The target is the protein-export chaperone SecB from Clostridium: MSSTSIDKKIYSNLIDGLKIQNIYLNDLKLTNVNREIKGNSLSVKLDCKLDKIRNIKEKDGILEVFPNFSIQAFSDEDVLQVAFNIDIQFYIRYNIKNLADFEKIYIDTFINQNIPLNIWPYLREIISSLSTRIGFPALVIDPFTIKR

The starting binder is a nanobody, numbered sequentially along its chain: QVQLQESGGGLVQAGGSLRLSCAASGNISSIKHIGWYRQAPGKERELVASIKSDGGANYADSVKGRFTISRDNAKNTVYLQMNSLKPEDTAVYYCAALPRRRGGNTITVGDLFQYWGQGTQVTVSS

Structure prediction before any mutation:
């Protein structure tokens, strides 16, 4: 949180008027698959970029976001050896009741906290299914935790 | 909880040598890899060497044959011996630690290495 405190009742009103209209896969790249890595275990880094692409149609209560995730997998026996890379972009369309009434800080808080929470199950499934599809162990991401 | 403290950085002429040290304290038995990252101005961090708890060492191609990572288990200290230094080796060097994970099934959100030192500057003049 990079700003002053928000009113939790106002934020709760934003969440209470929220509906997810769509979650789609928008772009997917799988690269650098290495069939000669050492060992059977992977060390994996996940990066999330949430704030780069969004459309806001306040009168219609529409918020569209394109969260991006980058997965870099390495051999756990040699963490300098790349196993594969996955880059994933989702498309999410939200309807938020009275969207025009909320100050920007509440929208930014929503983007940074709730969007990852909403997308995490989809991300977990895609990562796991892709890793097994390309012949590696199923990867499991930890539950998303909201910072205290 | 693991704490890492780097030392040994400084200014050196091209062709010279430096030895960096990384003293580890806390729950050290939980750590599988200790490594050295570097970050030059305007560039992304890169992992240049790592050493496993069993002593296995690995290197980035850019430093193979010039850098040697080693560990002293009695002192819980990892060393990076940097020889034949070049101006492109100029960077802030960070010691980092990667904890043991169950199998290869768990993903770390954010940085791959979980624990980080504050960094030490290495400057190689031509």
């Amino acid at each position: 949180m990079s700003s002053t405190s928000i009113d939790k009742k106002i934020y709760s009103n934003l969440i209470d008027g929220l509906k997810i209209q769509n979650i789609y896969l928008n772009d997917l790249k799988l690269t650098n698959v290495n069939r000669e890595i050492k060992g059977n275990s992977l060390s994996v880094k996940l990066d999330c970029k949430l704030d780069k692409i969004r459309n806001i149609k306040e009168k219609d209560g529409i918020l569209e976001v394109f969260p991006n995730f980058s997965i870099q997998a390495f051999s756990d026996e040699d963490v300098l050896q790349v196993a594969f890379n996955i880059d994933i972009q989702f498309y999410i369309r939200y309807n938020i009741k009275n969207l025009a009434d909320f100050e920007k800080i509440y929208i930014d808080t929503f983007i940074n906290q709730n969007i990852p929470l909403n997308i995490w199950p989809y991300l977990r499934e895609i990562i796991s299914s892709l890793s097994t599809r390309i012949g590696f162990p199923a990867l499991v991401i930890d539950p998303f935790t909201i910072k205290r | 909880q693991v704490q890492l403290q780097e030392s040994g950085g400084g200014l050196v002429q091209a062709g010279g040598s430096l030895r960096l040290s990384c003293a580890a304290s806390g729950n050290i038995s939980s750590i599988k890899h200790i490594g050295w990252y570097r970050q030059a101005p305007g560039k992304e961090r890169e992992l240049v060497a790592s050493i496993k708890s069993d002593g296995g060492a690995n290197y980035a191609d850019s430093v193979k044959g010039r850098f040697t990572i080693s560990r002293d288990n009695a002192k819980n200290t990892v060393y990076l011996q940097m020889n034949s230094l070049k101006p492109e080796d100029t960077a802030v060097y960070y010691c980092a630690a990667l904890p043991r994970r169950r199998g290869g099934n768990t993903i770390t959100v954010g940085d791959l290495f979980q624990y980080w030192g504050q960094g030490t500057q290495v400057t190689v003049s031509s």

All structures and binding effects here are computed predictions, not experimental measurements.

What happens if the binder's CDR3 loop takes valine 109 to isoleucine and glycine 110 to glutamine? Val109 rests against target Trp120, and Gly110 forms a backbone hydrogen bond with target Leu46.

Result: Predicted affinity is lower, so the starting design remains the template, the best design so far. Those contacts persist and Gln110 adds a backbone bond to target Lys45, but binder Ile107 stops packing against target Leu139 and Val140, and binder Lys52 loses its hydrogen bond to target Glu77. The added bulk may shift the loop.

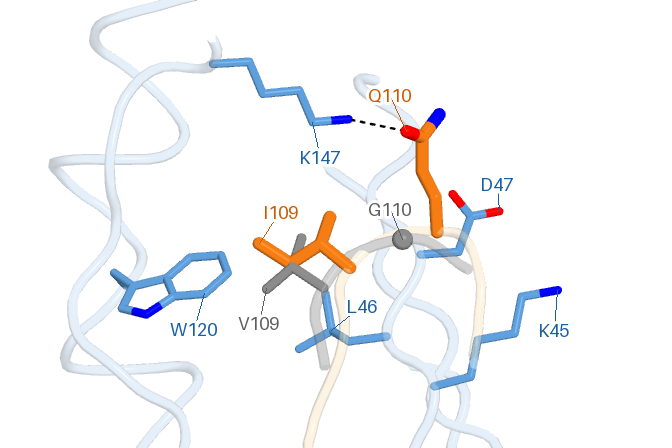
Valine 109 to isoleucine and glycine 110 to glutamine near target Lys45, Leu46 and Trp120, with old side chains gray, new ones orange and target residues blue. In every panel, a dashed line is a polar contact in that particular model; the description keeps to bonds found in a majority of the models.

What about leucine 98 to methionine with isoleucine 107 to valine, both in CDR3? Leu98 grazes target Ser43 and Val79, while Ile107 sits among the target's hydrophobic Val44, Leu46, Ile127, Leu139, Val140 and Ile141.

Result: Predicted affinity is higher, and this becomes the template. Met98 settles against target Val79, perhaps helped by its flexibility, and Val107 keeps the hydrophobic cluster except Ile127. Some contacts elsewhere lapse, but binder Asp111 gains a salt bridge to target Lys45. Either replacement could be responsible.

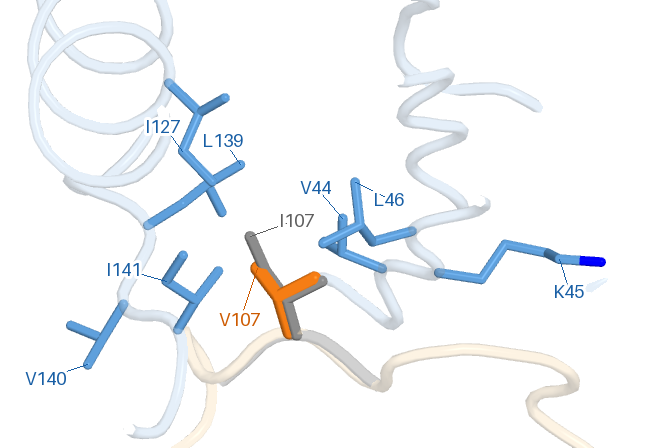
Isoleucine 107 to valine among target Val44, Leu46, Ile127 and Leu139 to Ile141.

How does the complex respond to lysine 52 to asparagine in CDR2, plus threonine 108 to tyrosine and valine 109 to proline in CDR3? Lys52 forms a salt bridge with target Glu77, Thr108 pairs its backbone with target Val44 and Leu46, and Val109 meets target Trp120.

Result: The set is predicted to destabilize the complex. Tyr108 keeps the pairing, but salt bridges to target Glu77 disappear and Pro109 leaves target Trp120. Proline, lacking a backbone NH, probably suits this strand-like stretch poorly.

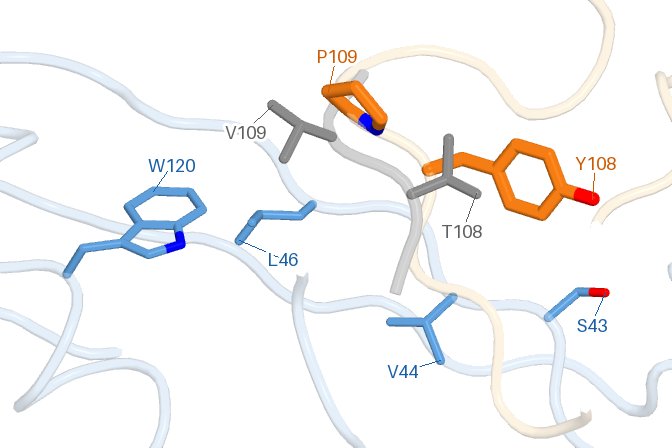
Threonine 108 to tyrosine and valine 109 to proline beside target Val44, Leu46 and Trp120.

What if lysine 52 to asparagine comes with glycine 104 to proline? Lys52 pairs with target Glu77, while Gly104, in CDR3, has no lasting partner.

Result: This pair is predicted to stabilize the complex and enters the template. Asn52 trades the salt bridge for a hydrogen bond to the backbone of target Glu77. Pro104 makes no persistent contact but may stiffen the loop; the trial does not separate these effects.

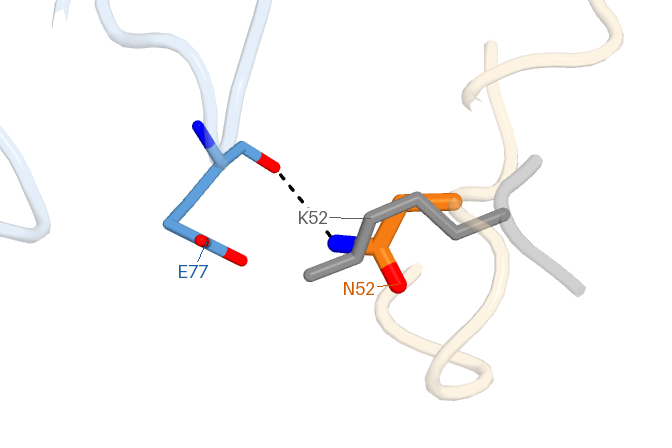
Lysine 52 to asparagine beside target Glu77.

What follows from glycine 110 to valine and leucine 112 to valine? Gly110 bonds to the backbone of target Leu46, and Leu112, also in CDR3, lies against target Ser43, Lys45 and Phe74.

Result: Predicted affinity is far lower. No reliable binding arrangement emerges, so crowding at 110 and lost reach at 112 are only possibilities.

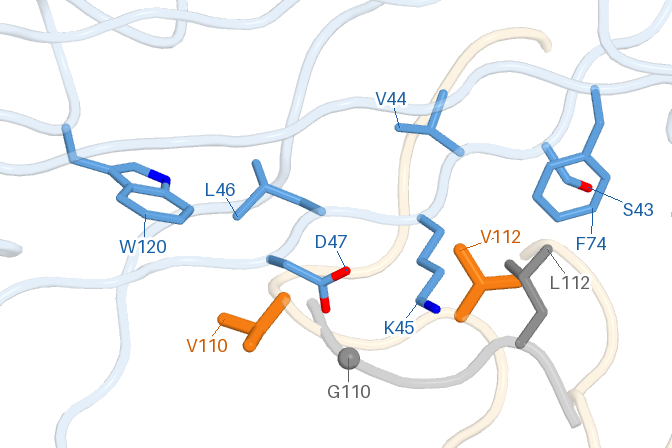
Glycine 110 to valine and leucine 112 to valine near target Lys45, Leu46 and Phe74.

Earlier in CDR3, what do arginine 101 to valine and asparagine 105 to leucine do? Arg101 forms a salt bridge with target Asp76; Asn105 touches target Pro137 and pairs its backbone with target Val140.

Result: They are predicted to destabilize the complex greatly. Leu105 preserves its position's contacts, but the salt bridge is gone and binder Val109 slips off target Trp120. Those losses plausibly contribute.

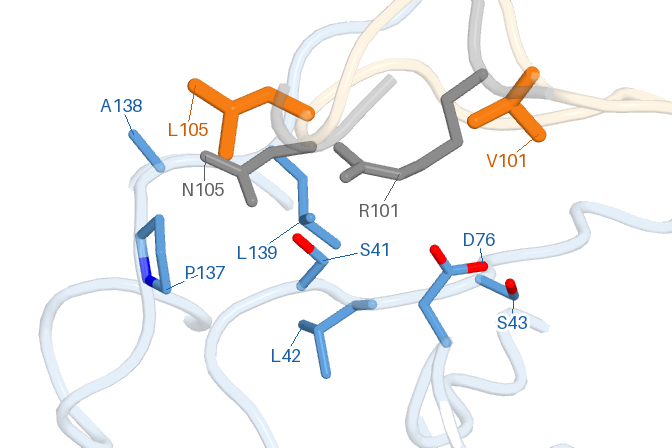
Arginine 101 to valine and asparagine 105 to leucine near target Asp76 and Pro137.

How does glycine 103 to arginine fare alongside threonine 108 to tyrosine and valine 109 to proline? Gly103, in CDR3, has no regular contact, Thr108 pairs with target Val44 and Leu46, and Val109 leans on target Trp120.

Result: Predicted affinity is lower. Arg103 gains a salt bridge to target Asp142, but Pro109 again gives up target Trp120, which may outweigh it.

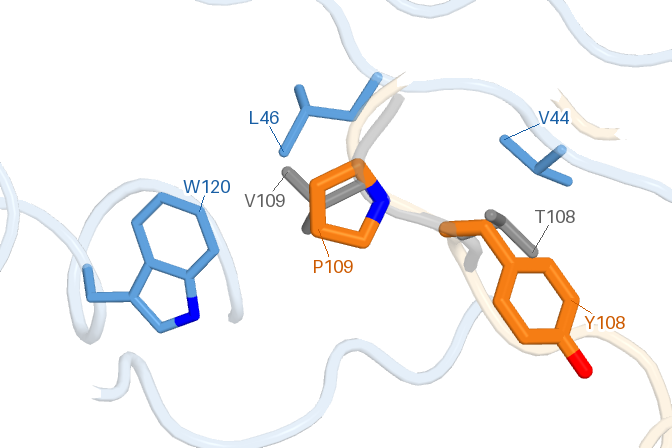
Threonine 108 to tyrosine and valine 109 to proline with target Val44, Leu46 and Trp120.

What of asparagine 58 to glutamine, threonine 108 to isoleucine and valine 109 to threonine? Asn58, in CDR2, hydrogen-bonds to target Lys38 and the Glu77 backbone and touches target Asp78. Thr108 pairs with the target strand, and Val109 contacts target Trp120.

Result: The combination is predicted to destabilize the complex. Strand pairing holds, but Gln58 misses target Lys38 and Thr109 loses target Trp120. Length may matter at 58, and hydrophobicity at 109.

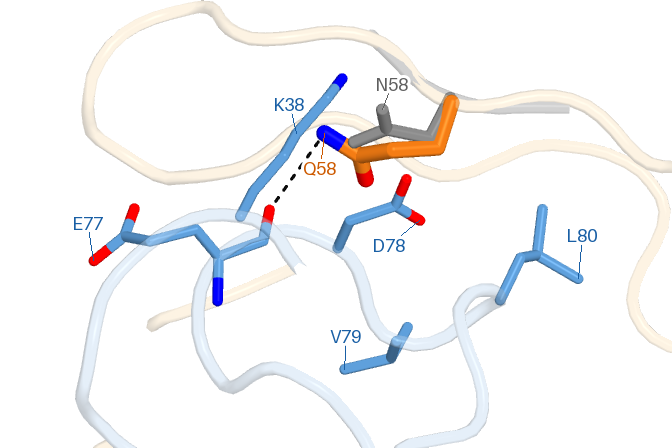
Asparagine 58 to glutamine near target Lys38, Glu77 and Asp78.

Where do glycine 110 to glutamate and leucine 112 to isoleucine lead? Gly110 pairs with target Leu46, and Leu112 covers target Ser43, Lys45 and Phe74.

Result: Predicted affinity is much lower, and the binder cannot be placed with confidence. No contacts are available to explain this, though space at 110 may be tight.

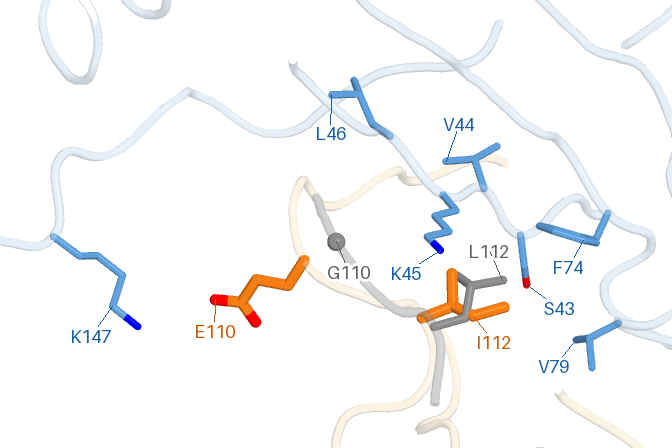
Glycine 110 to glutamate and leucine 112 to isoleucine near target Lys45, Leu46 and Phe74.

What would you expect from asparagine 58 to aspartate and threonine 108 to asparagine? Asn58 contacts target Lys38, Glu77 and Asp78, while Thr108 bonds to target Val44 and Leu46.

Result: The pair is predicted to destabilize the complex. Asp58 forms a salt bridge with target Lys38, but loses the bond to target Glu77 and sits near the like-charged target Asp78. Repulsion may contribute, as may asparagine's weak preference for strands, although Asn108 keeps its backbone bonds.

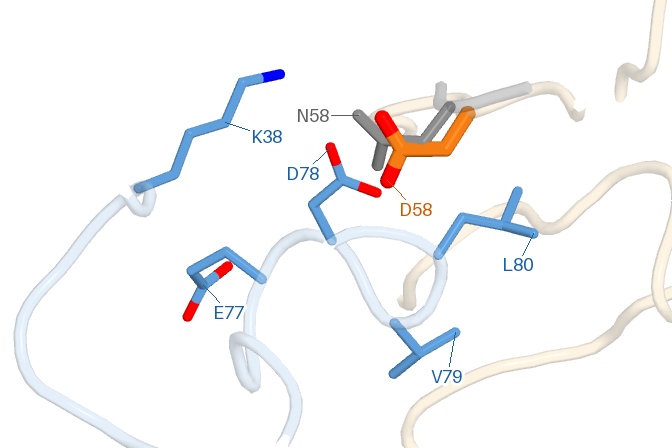
Asparagine 58 to aspartate near target Lys38, Glu77 and Asp78.

And lysine 32 to asparagine, in CDR1, with arginine 101 to lysine? Lys32 only brushes target Asp76, the salt-bridge partner of binder Arg101.

Result: Predicted affinity is essentially unchanged, and the template stays. Asn32 hydrogen-bonds to target Asp76, while Lys101 turns to target Ser41 and the Leu42 backbone. The new bonds may offset the lost bridge.

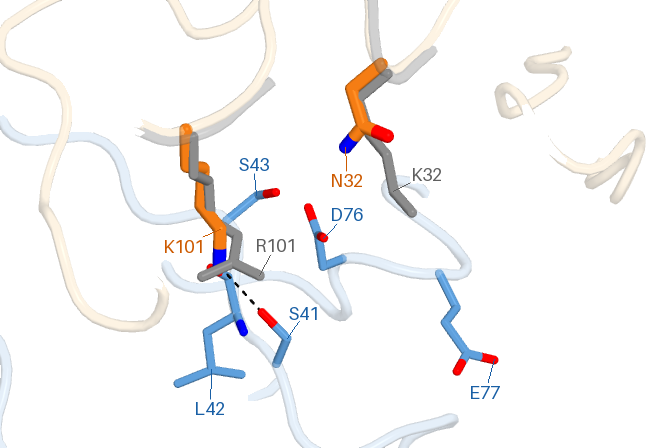
Lysine 32 to asparagine and arginine 101 to lysine near target Ser41, Leu42 and Asp76.

What comes of aspartate 54 to asparagine, asparagine 58 to glutamine and asparagine 105 to aspartate? Asp54, in CDR2, lacks a stable contact; Asn58 reaches target Lys38, Glu77 and Asp78; Asn105 meets target Pro137 and Val140.

Result: This trial gives lower predicted affinity. Asn54 scarcely reaches target Glu77, Gln58 again misses target Lys38, and Asp105 leaves target Pro137. Either loss could matter.

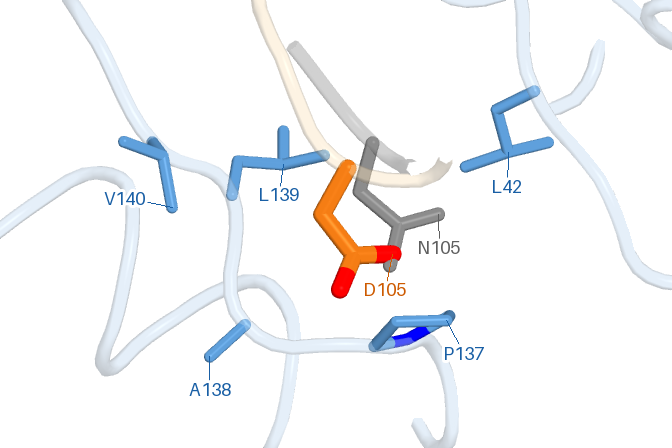
Asparagine 105 to aspartate near target Pro137 and Val140.

How about histidine 33 to arginine, threonine 108 to glutamine and glycine 110 to tryptophan? His33, in CDR1, bonds to the backbone of target Asp76 and rests on target Val79. Thr108 and Gly110 pair with the target strand.

Result: These are predicted to destabilize the complex severely, leaving no trustworthy bound structure. Crowding by tryptophan would fit earlier trials at 110, but any of the replacements may contribute.

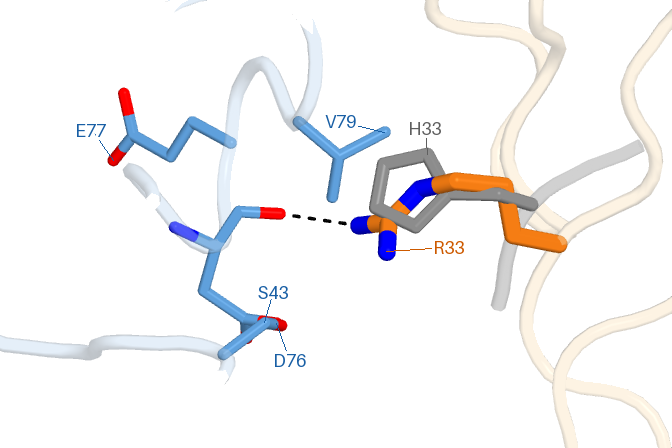
Histidine 33 to arginine near target Asp76, Glu77 and Val79.

What is the effect of aspartate 111 to glutamate and leucine 112 to isoleucine? In CDR3, Asp111 forms a salt bridge with target Lys45, and Leu112 contacts target Ser43, Lys45 and Phe74.

Result: Predicted affinity is lower, despite added packing elsewhere. Glu111 keeps the bridge but approaches the negative target Asp47, and Ile112 loses target Ser43. Length and branching seem to matter even when chemistry is conserved.

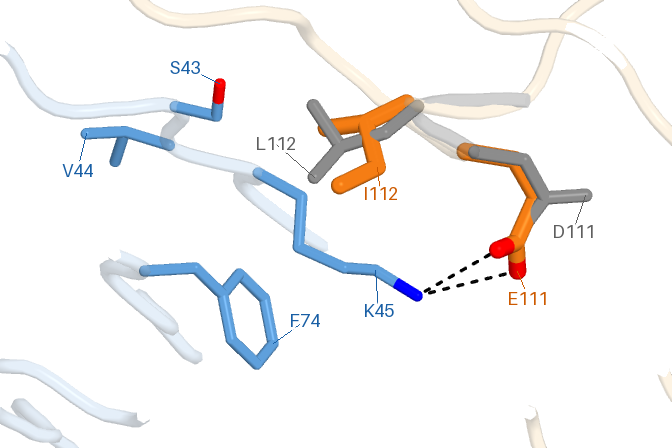
Aspartate 111 to glutamate and leucine 112 to isoleucine near target Ser43, Lys45 and Phe74.

What happens with arginine 101 to histidine and glycine 110 to glutamate? Arg101 pairs its charge with target Asp76, and Gly110 its backbone with target Leu46.

Result: Far lower affinity is predicted. His101 merely skims target Ser43, and Glu110 hardly meets target Lys45 and Leu46. Losing the salt bridge and backbone bond together is a likely cause.

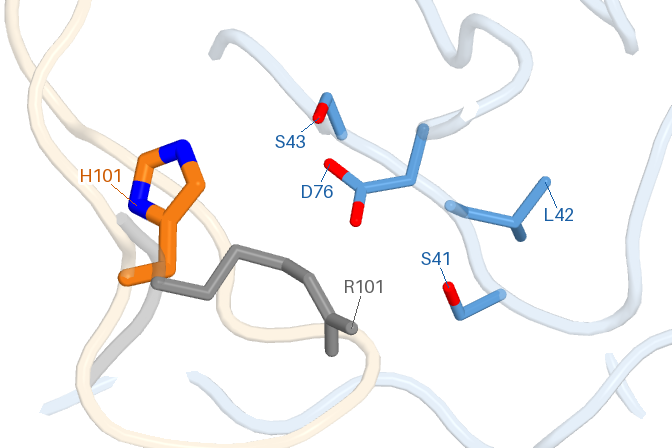
Arginine 101 to histidine near target Ser43 and Asp76.

What do arginine 102 to proline, glycine 103 to arginine and threonine 108 to valine bring to CDR3? Arg102 forms a salt bridge with target Asp142, Gly103 has no fixed partner, and Thr108 pairs with target Val44 and Leu46.

Result: Predicted affinity is higher, and all three join the template. The contacts do not explain why: the bridge is lost, Arg103 only grazes target Val140, and Val108 keeps the same backbone bonds. Proline may restrain the loop, or valine may favor its strand shape.

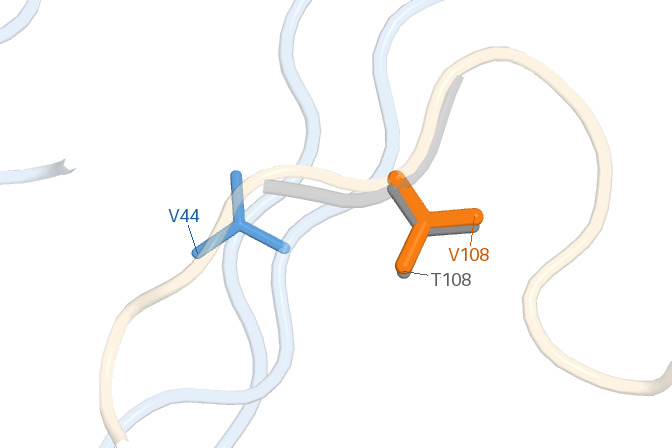
Threonine 108 to valine beside target Val44.

How do glycine 56 to serine and valine 108 to tyrosine compare? Gly56, in CDR2, makes no sustained contact, and Val108 pairs with target Val44 and Leu46.

Result: They are predicted to destabilize the complex. Ser56 finds no partner, Tyr108 keeps the pairing, and binder Asn52 gains a hydrogen bond to target Glu77, so the contacts leave the decline unexplained.

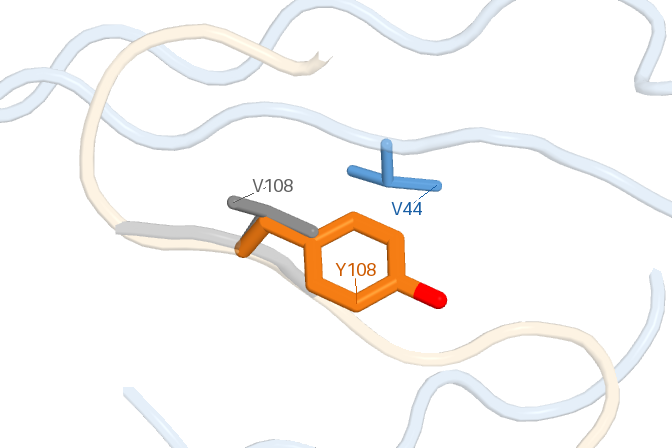
Valine 108 to tyrosine beside target Val44.

What if valine 108 to tyrosine accompanies valine 109 to proline? Val108 bonds along the target strand, and Val109 lies against target Trp120.

Result: Predicted affinity is much lower. Tyr108 retains the backbone bonds, while Pro109 abandons target Trp120 and just brushes target Leu46. That lost packing probably contributes, though tyrosine may share the cost.

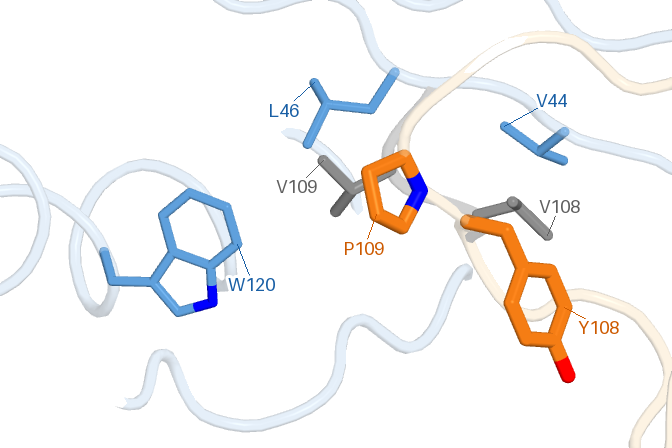
Valine 108 to tyrosine and valine 109 to proline near target Val44, Leu46 and Trp120.

The best design carries Asn52, Met98, Pro102, Arg103, Pro104, Val107 and Val108. Its predicted affinity is far higher than that of the start, and its interface is modelled with confidence.

Its sequence is: QVQLQESGGGLVQAGGSLRLSCAASGNISSIKHIGWYRQAPGKERELVASINSDGGANYADSVKGRFTISRDNAKNTVYLQMNSLKPEDTAVYYCAAMPRRPRPNTVVVGDLFQYWGQGTQVTVSS

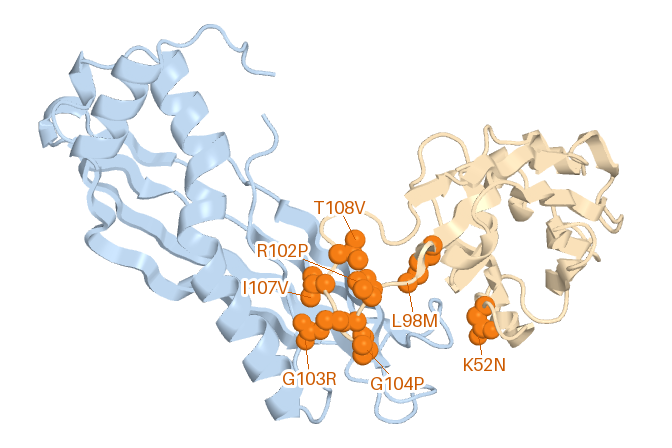
The whole final complex, with the target pale blue, the binder pale orange and side chains that differ from the start as orange spheres.

What, then, does this target want? The predictions favor a CDR3 that pairs its backbone with target Val140 through positions 105 and 107, and with the target's Val44 to Leu46 strand through 108 and 110. Along it they favor compact hydrophobic side chains: Val107 in the target's hydrophobic cluster, Val108 along the strand, Val109 on target Trp120 and Leu112 on target Phe74. Glycine is preferred at 110, and a short acid at 111 facing target Lys45. Prolines are accommodated at 102 and 104, outside the paired stretch.

Around the target's acidic Asp76 to Asp78 loop, the predictions favor neutral hydrogen-bonding groups such as binder Asn52 and Asn58, with binder His33, Leu47, Met98 and Phe113 gathered around target Val79. They disfavor designs with any tested replacement of Gly110, proline or threonine at 109, tyrosine at 108, a longer or acidic residue at 58, or an uncharged one at 101. Because every trial combines replacements, these preferences are inferred from patterns rather than from isolated effects.